Student: The target is the bacillithiol system protein YtxJ from Chitinophagaceae: MQLTPLESLDQLKELSQSESKQVILKHNTTCPISKGVLQRLESTDAVIPGIATIHVLDLHAHRDVSDAIATQFGVEHQSPQLLVLQKGSCVYTEWGYDISAEATAEALEDVGN

The starting design is a 77-residue minibinder: DERRERIRKAIKQFRYEFRLQKKRLKAAKGNKARRKRALKNLKLIKKDFKEFVKEYEDDFDDEIKELAKEFERELEA

Predicted starting complex, target first:
């Protein structure tokens, strides 16, 4: 999957309101666990059906965006943390070593379109 | 210094994740999918920690070396 930076509150607003599912990874660039999770998601073998891009939030650079995610969706902050947003809601979240493309794909089968 | 403090925090986080996955493995009694996922994560933790040590070992002080050795013993048990 391709990686694209999430850097602003305006970008978060667009992603959250999307009709299609949008994947965010809250990433700590100085954390080896977060680096490992990101590397595995970037792998060509990592597939989430219907998802081409992961939006990577740098937790050191954009704390305002991280705080907004926790507040807007009522999700306790974790690091690393994956969220799937759709139509104003967080439809899936996971953290730490439980983050994987496979687990996300399975969860999204249950969410539907 | 900040670098060594980040290294100590990282080792603590590896240990926390390892213990969490060990706990999940025990709790997954009879659930083949949950057991497989926990075992996979335990292997990833071991791999990631070995790479972490190789990358940062030149920055380890004696206290960090002992902390890392203690966790390595835990990983092998």
């Amino acid at each position: 999957m391709q990686l694209t930076p999430l850097e602003s509150l305006d970008q978060l607003k667009e992603l959250s309101q999307s009709e299609s599912k949008q994947v965010i990874l809250k990433h700590n660039t100085t954390c080896p666990i977060s680096k490992g999770v990101l590397q595995r998601l970037e792998s060509t073998d990592a597939v989430i059906p219907g998802i081409a891009t992961i939006h990577v939030l740098d937790l050191h650079a954009h704390r305002d965006v991280s705080d907004a995610i926790a507040t807007q969706f009522g999700v306790e902050h974790q690091s690393p943390q994956l969220l799937v947003l759709q139509k104003g809601s967080c439809v899936y979240t996971e953290w730490g070593y439980d983050i994987s493309a496979e687990a996300t794909a399975e969860a999204l089968e249950d969410v539907g379109n | 210094d900040e670098r060594r403090e980040r290294i100590r925090k990282a080792i603590k986080q590896f240990r926390y994740e390892f213990r969490l996955q060990k706990k999940r493995l025990k709790a997954a009694k009879g659930n083949k999918a949950r057991r497989k996922r926990a075992l996979k994560n335990l292997k990833l933790i071991k791999k990631d920690f070995k790479e972490f040590v190789k990358e940062y070992e030149d920055d380890f002080d004696d206290e960090i070396k002992e902390l890392a050795k203690e966790f390595e013993r835990e990983l092998e048990a």

Where do they meet?

Tutor: The target offers helical residues Pro32, Ile33, Lys35, Gly36, Arg40 and Glu102, along with loop residues Thr30, Cys31, Tyr97, Asp98 and Ser100. The binder lays its first two helices across this mix of nonpolar and charged groups. All structures and binding effects here are computed, with nothing measured at the bench. Each round mutates the best design so far, called the parent.

Student: What does leucine 44 to histidine do, in the binder's second helix?

Tutor: It comes out ahead in the prediction and becomes the parent. Leucine rests against the target's Arg40 and Tyr97; histidine keeps those contacts and adds a hydrogen bond to that arginine. A flat ring may suit these flat neighbors. Nearby, binder Lys40 gains a salt bridge to target Glu102.

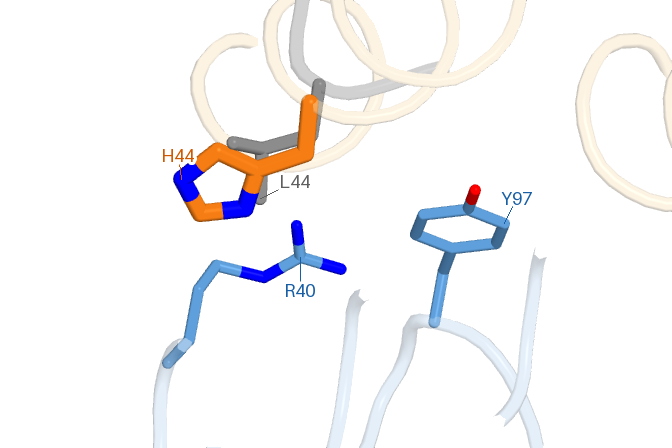
Leucine 44 to histidine, with the old side chain gray, the new one orange, and target Arg40 and Tyr97 blue. These views use one predicted model apiece and draw its polar contacts as dashes; the text counts only contacts that most of the models share.

Student: How about tyrosine 16 to isoleucine with phenylalanine 52 to tyrosine?

Tutor: The prediction is about level, so the parent stays. Position 16, in the first helix, gives up its contact with target Trp95, which suggests that contact is dispensable. Position 52, in the second, still holds an aromatic ring against target Pro32.

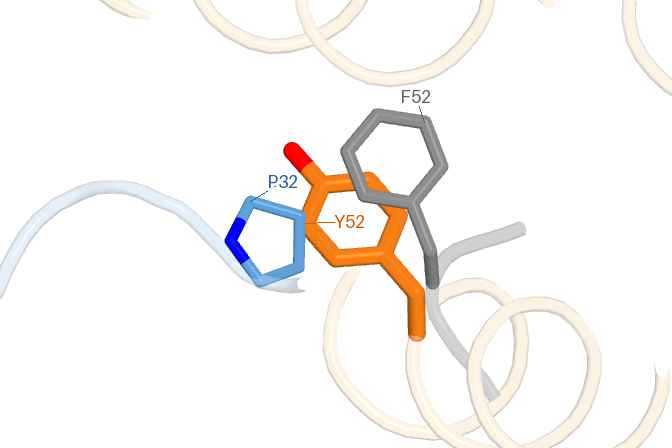
Phenylalanine 52 to tyrosine, beside target Pro32.

Student: And glutamine 21 to methionine with isoleucine 45 to tryptophan?

Tutor: Predicted affinity falls sharply. Methionine trades glutamine's hydrogen bond to target Asp98 for contact with target Tyr97, which tryptophan also touches, as isoleucine does. Extra bulk around that tyrosine may be the trouble, but the mutations can't be judged separately.

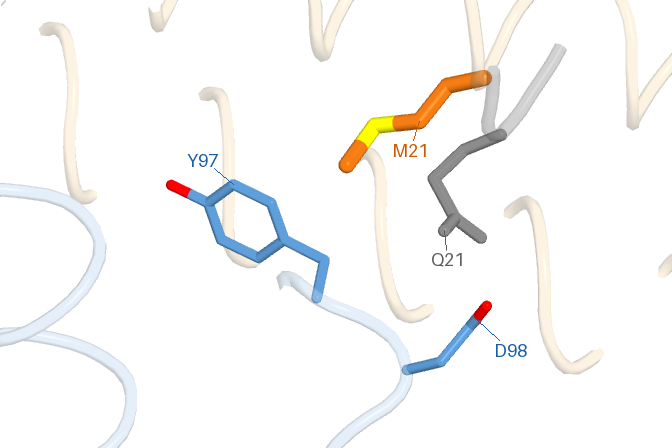
Glutamine 21 to methionine, with target Tyr97 and Asp98.

Student: What follows from arginine 24 to lysine plus histidine 44 to tryptophan?

Tutor: The calculation has no real preference, and neither is kept. Lysine preserves the salt bridge from the first helix to target Asp98. Tryptophan lies against target Arg40 and Tyr97 without histidine's hydrogen bond, so the ring may matter more than the bond.

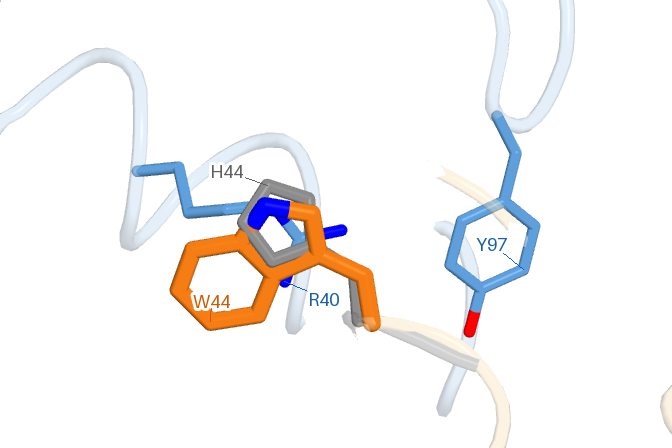
Histidine 44 to tryptophan, with target Arg40 and Tyr97.

Student: Suppose the binder's lysine 40 goes to arginine.

Tutor: The modelled interface is about as good as before, so lysine remains. The salt bridge to target Glu102 gives way to a hydrogen bond with target Ser100, perhaps an even exchange of polar partners.

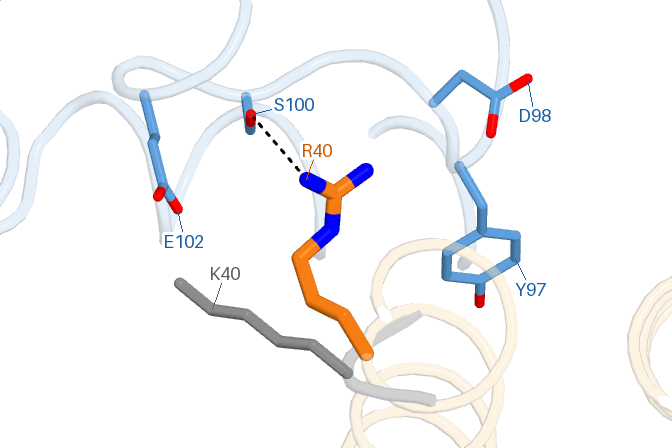
Binder lysine 40 to arginine, with target Tyr97, Asp98, Ser100 and Glu102.

Student: What about asparagine 41 to isoleucine and isoleucine 45 to glutamate?

Tutor: The pair is strongly disfavored by the calculation, which cannot place the binder reliably. In the parent, both residues touch target Tyr97, and Asn41 hydrogen-bonds to its backbone. Isoleucine's side chain cannot make that bond, and glutamate brings charge to a nonpolar contact; either could be costly.

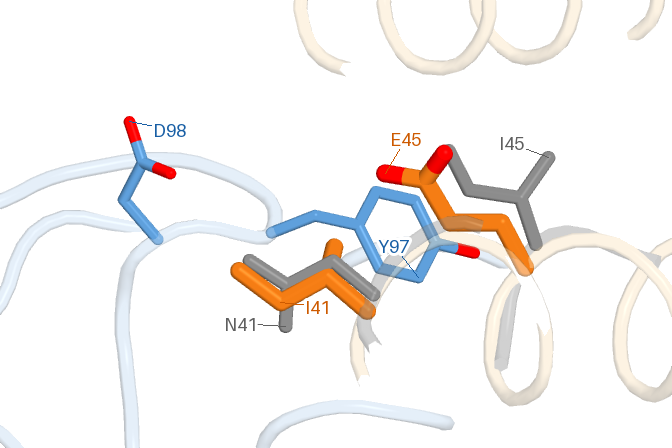
Asparagine 41 to isoleucine and isoleucine 45 to glutamate, overlaid on the parent's pose with target Tyr97 and Asp98.

Student: Then glutamine 13 to aspartate with isoleucine 45 to valine?

Tutor: Predicted affinity hardly moves, and the parent stands. The shorter aspartate only grazes target Ile33, where glutamine makes fuller contact. Valine still meets target Tyr97, so a slightly smaller nonpolar side chain seems adequate at 45.

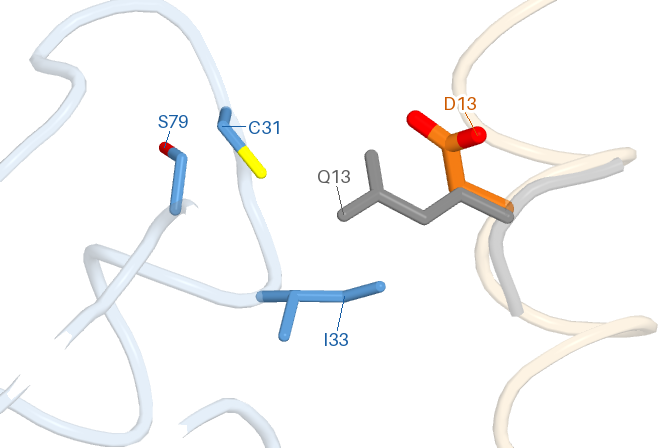
Glutamine 13 to aspartate, with target Cys31, Ile33 and Ser79.

Student: What happens with alanine 10 to glycine and phenylalanine 14 to leucine?

Tutor: The modelled interface improves, and both are carried forward. Glycine almost loses touch with target Pro32, while leucine stays on that proline but releases target Ile33. Binder Glu17 now reaches Ile33, and binder Asn41 and Glu55 engage target Asp98 and Lys35. Smaller side chains may let the first helix settle differently, though those gains also appear in variants that do no better, so the contacts don't fully explain it.

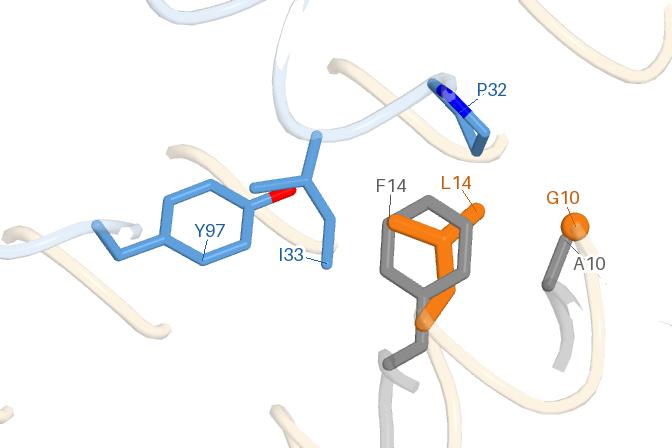
Phenylalanine 14 to leucine and alanine 10 to glycine, with target Pro32, Ile33 and Tyr97.

Student: What if that new leucine 14 goes to aspartate?

Tutor: It comes out behind in the prediction. Aspartate touches target Pro32 and Ile33 and hydrogen-bonds to target Tyr97, while binder Asp48 loses its own hold on that tyrosine. The aspartates may compete, and charge probably sits poorly on this nonpolar patch.

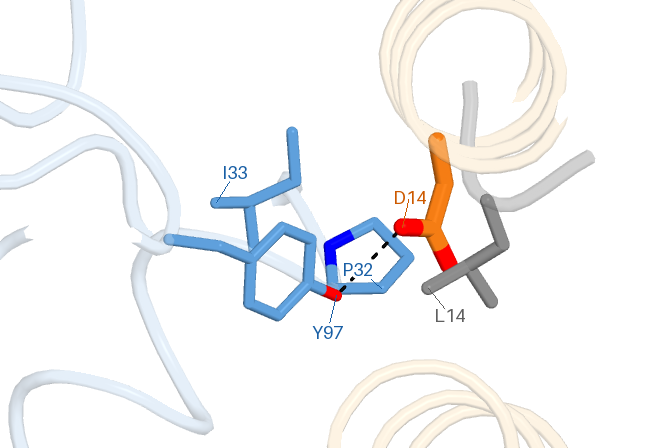
Leucine 14 to aspartate, with target Pro32, Ile33 and Tyr97.

Student: How do asparagine 41 to leucine and aspartate 48 to serine fare?

Tutor: They land far behind in the prediction, with no trustworthy binding arrangement. The parent's Asn41 hydrogen-bonds to target Asp98, and its Asp48 forms a salt bridge with target Arg40 and a hydrogen bond with target Tyr97. Leucine's side chain cannot hydrogen-bond, and serine is short and uncharged, so both are suspects.

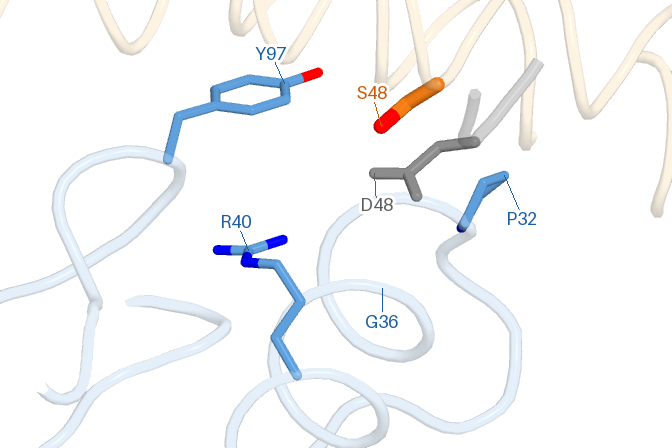
Aspartate 48 to serine, with target Pro32, Gly36, Arg40 and Tyr97.

Student: And leucine 14 to histidine with phenylalanine 52 to alanine?

Tutor: The modelled interface deteriorates badly. Both positions still touch target Pro32, and histidine also reaches target Ile33. But alanine offers much less surface than a ring, and histidine is more polar than leucine, so the proline plausibly loses nonpolar cover.

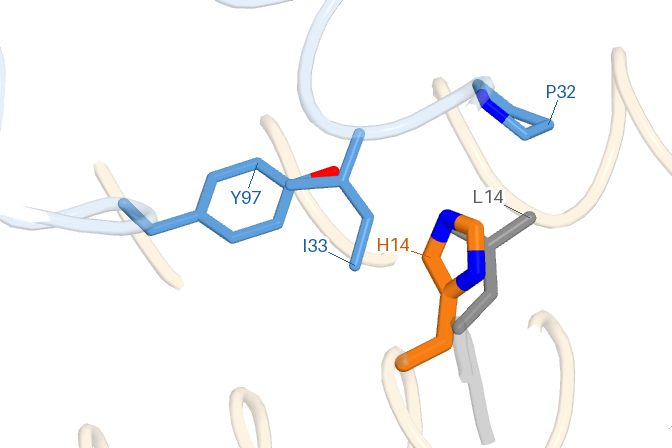
Leucine 14 to histidine, with target Pro32, Ile33 and Tyr97.

Student: What about arginine 6 to methionine with phenylalanine 52 to tryptophan?

Tutor: Predicted affinity rises, making this the parent. The partners are unchanged: position 6, in the first helix, meets target Thr30, and 52 meets target Pro32. Tryptophan's broader ring may cover the proline better, or uncharged methionine may suit the threonine; neither can take the credit alone.

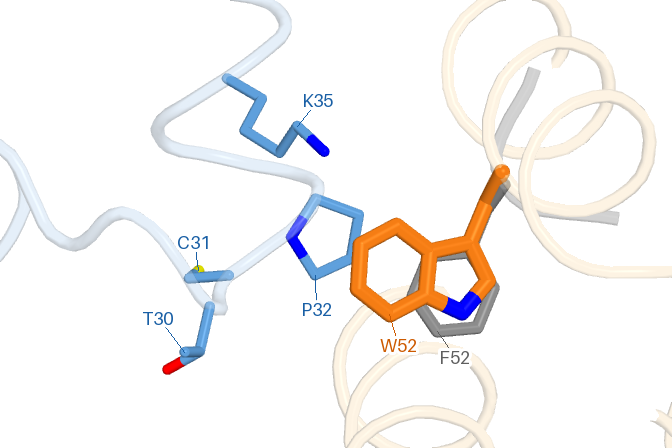
Phenylalanine 52 to tryptophan, with target Thr30, Cys31, Pro32 and Lys35.

Student: What does aspartate 48 to asparagine do by itself?

Tutor: It is disfavored by the calculation. Asparagine keeps the hydrogen bond to target Tyr97 and adds one to the backbone of target Pro32, but the salt bridge to target Arg40 disappears. Since the shapes are so similar, this points to the negative charge.

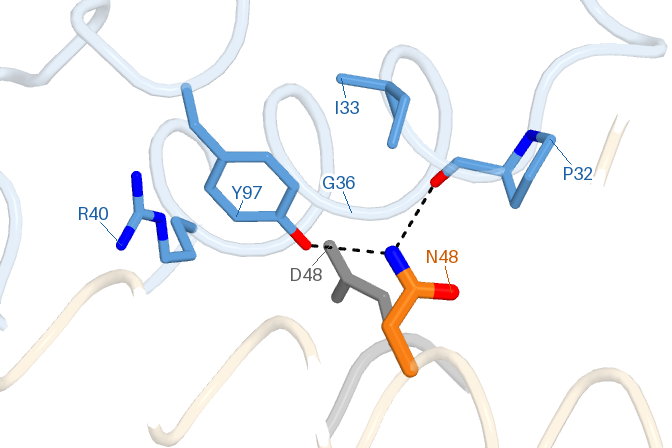
Aspartate 48 to asparagine, with target Pro32, Ile33, Gly36, Arg40 and Tyr97.

Student: And glutamate 17 to aspartate with aspartate 48 to serine?

Tutor: Predicted affinity falls steeply, and the binder's position becomes uncertain. The parent's Glu17 lies against target Ile33 and Tyr97, which a shorter side chain may struggle to reach. Serine again removes the charge facing target Arg40, so the damage can't be pinned on position 17.

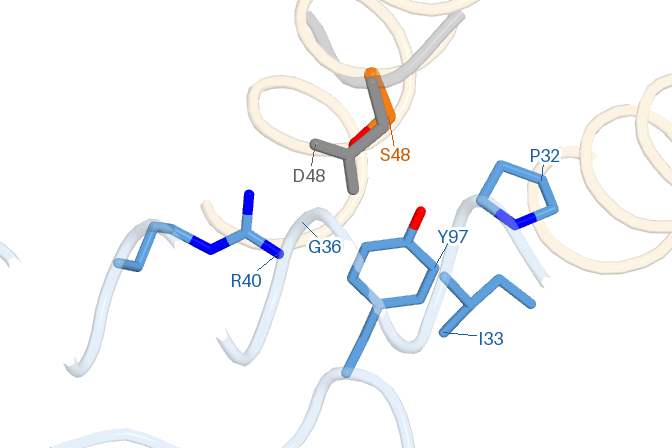
Aspartate 48 to serine, overlaid on the parent's pose with target Pro32, Ile33, Gly36, Arg40 and Tyr97.

Student: How about aspartate 48 to tryptophan?

Tutor: The calculation disfavors it heavily. Tryptophan touches the target's Lys35, Gly36 and Gln39 and hydrogen-bonds to the backbone of Pro32, but abandons Arg40 and Tyr97. The new surface apparently cannot replace aspartate's well-matched polar interactions.

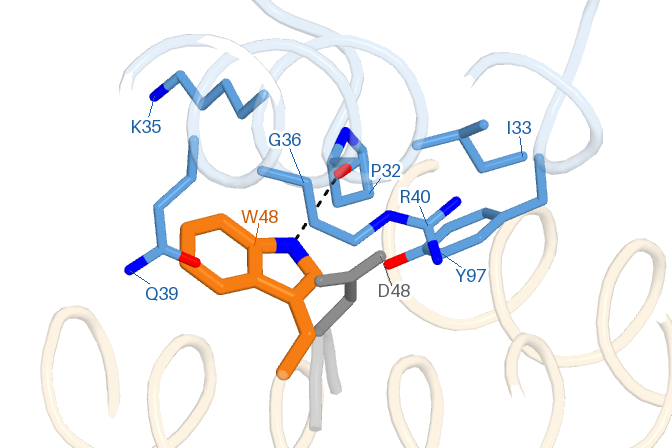
Aspartate 48 to tryptophan, with target Pro32, Ile33, Lys35, Gly36, Gln39, Arg40 and Tyr97.

Student: What comes of histidine 44 to phenylalanine?

Tutor: The prediction is essentially a tie, so histidine stays. Both rings rest against target Arg40 and Tyr97, and in this parent histidine no longer shows its hydrogen bond. That supports ring shape as the useful feature.

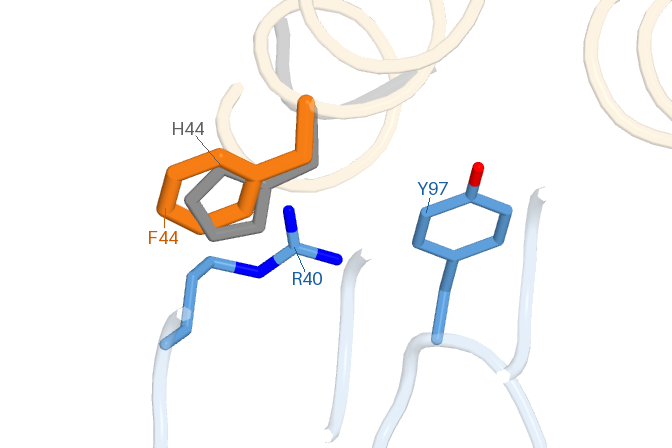
Histidine 44 to phenylalanine, with target Arg40 and Tyr97.

Student: And arginine 37 to leucine with aspartate 48 to tyrosine?

Tutor: This comes out far behind in the prediction, with no dependable placement on the target. Binder Arg37 only brushes target Asp98 in the parent, so losing Asp48's bonds to target Arg40 and Tyr97 is the likelier cause, though the pair doesn't isolate it.

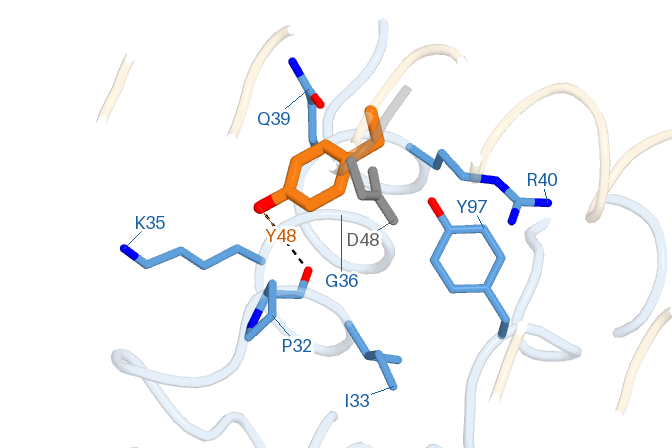
Aspartate 48 to tyrosine, with target Pro32, Ile33, Lys35, Gly36, Gln39, Arg40 and Tyr97.

Student: What about lysine 36 to arginine with histidine 44 to phenylalanine?

Tutor: Predicted affinity holds steady, and the parent is retained. Neither lysine nor arginine at 36 has a lasting contact with the target, and phenylalanine again matches histidine against target Arg40 and Tyr97.

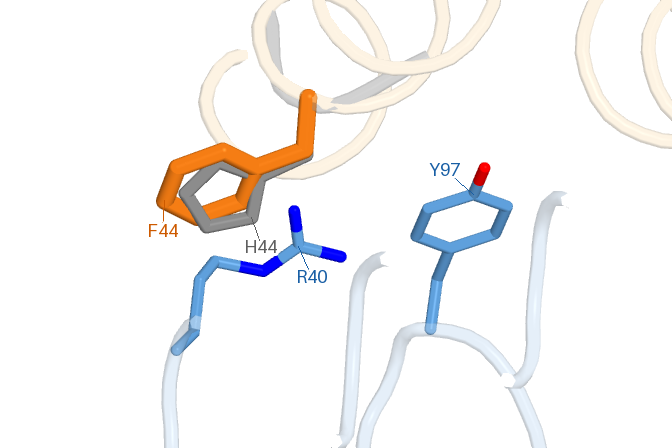
Histidine 44 to phenylalanine, with target Arg40 and Tyr97.

Student: Which design is best overall?

Tutor: The one carrying Met6, Gly10, Leu14, His44 and Trp52, which is far ahead of the start in the prediction and has a confidently modelled interface: DERREMIRKGIKQLRYEFRLQKKRLKAAKGNKARRKRALKNLKHIKKDFKEWVKEYEDDFDDEIKELAKEFERELEA

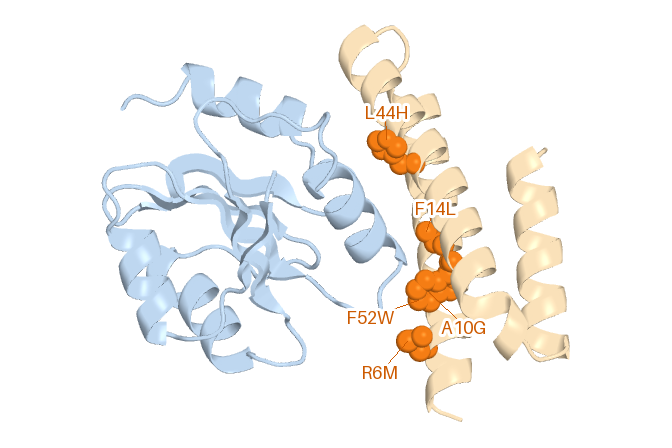
The final complex, with the target pale blue, the binder pale orange, and side chains that differ from the start as orange spheres.

Student: So what does this target want from a binder?

Tutor: The predictions favor an interface built around the target's Arg40, Tyr97 and Pro32. The clearest preference is aspartate at binder position 48, pairing with the arginine and hydrogen-bonding to the tyrosine. Beside it, they favor an aromatic ring at 44 and a compact nonpolar residue at 45. Over the proline, they favor leucine at 14 and a large aromatic at 52, with tryptophan succeeding alongside methionine at 6.

Binder Asn41 and Glu17 look worth keeping, although they change only in pairs. At the edges, the favored design matches charges: its Arg24, Lys40 and Glu55 meet the target's Asp98, Glu102 and Lys35.

The predictions argue against removing the charge at 48 or putting one at 14. Less certainly, they warn against a nonpolar residue at 41, bulk or charge at 45, and a small or polar cover for the target's Pro32.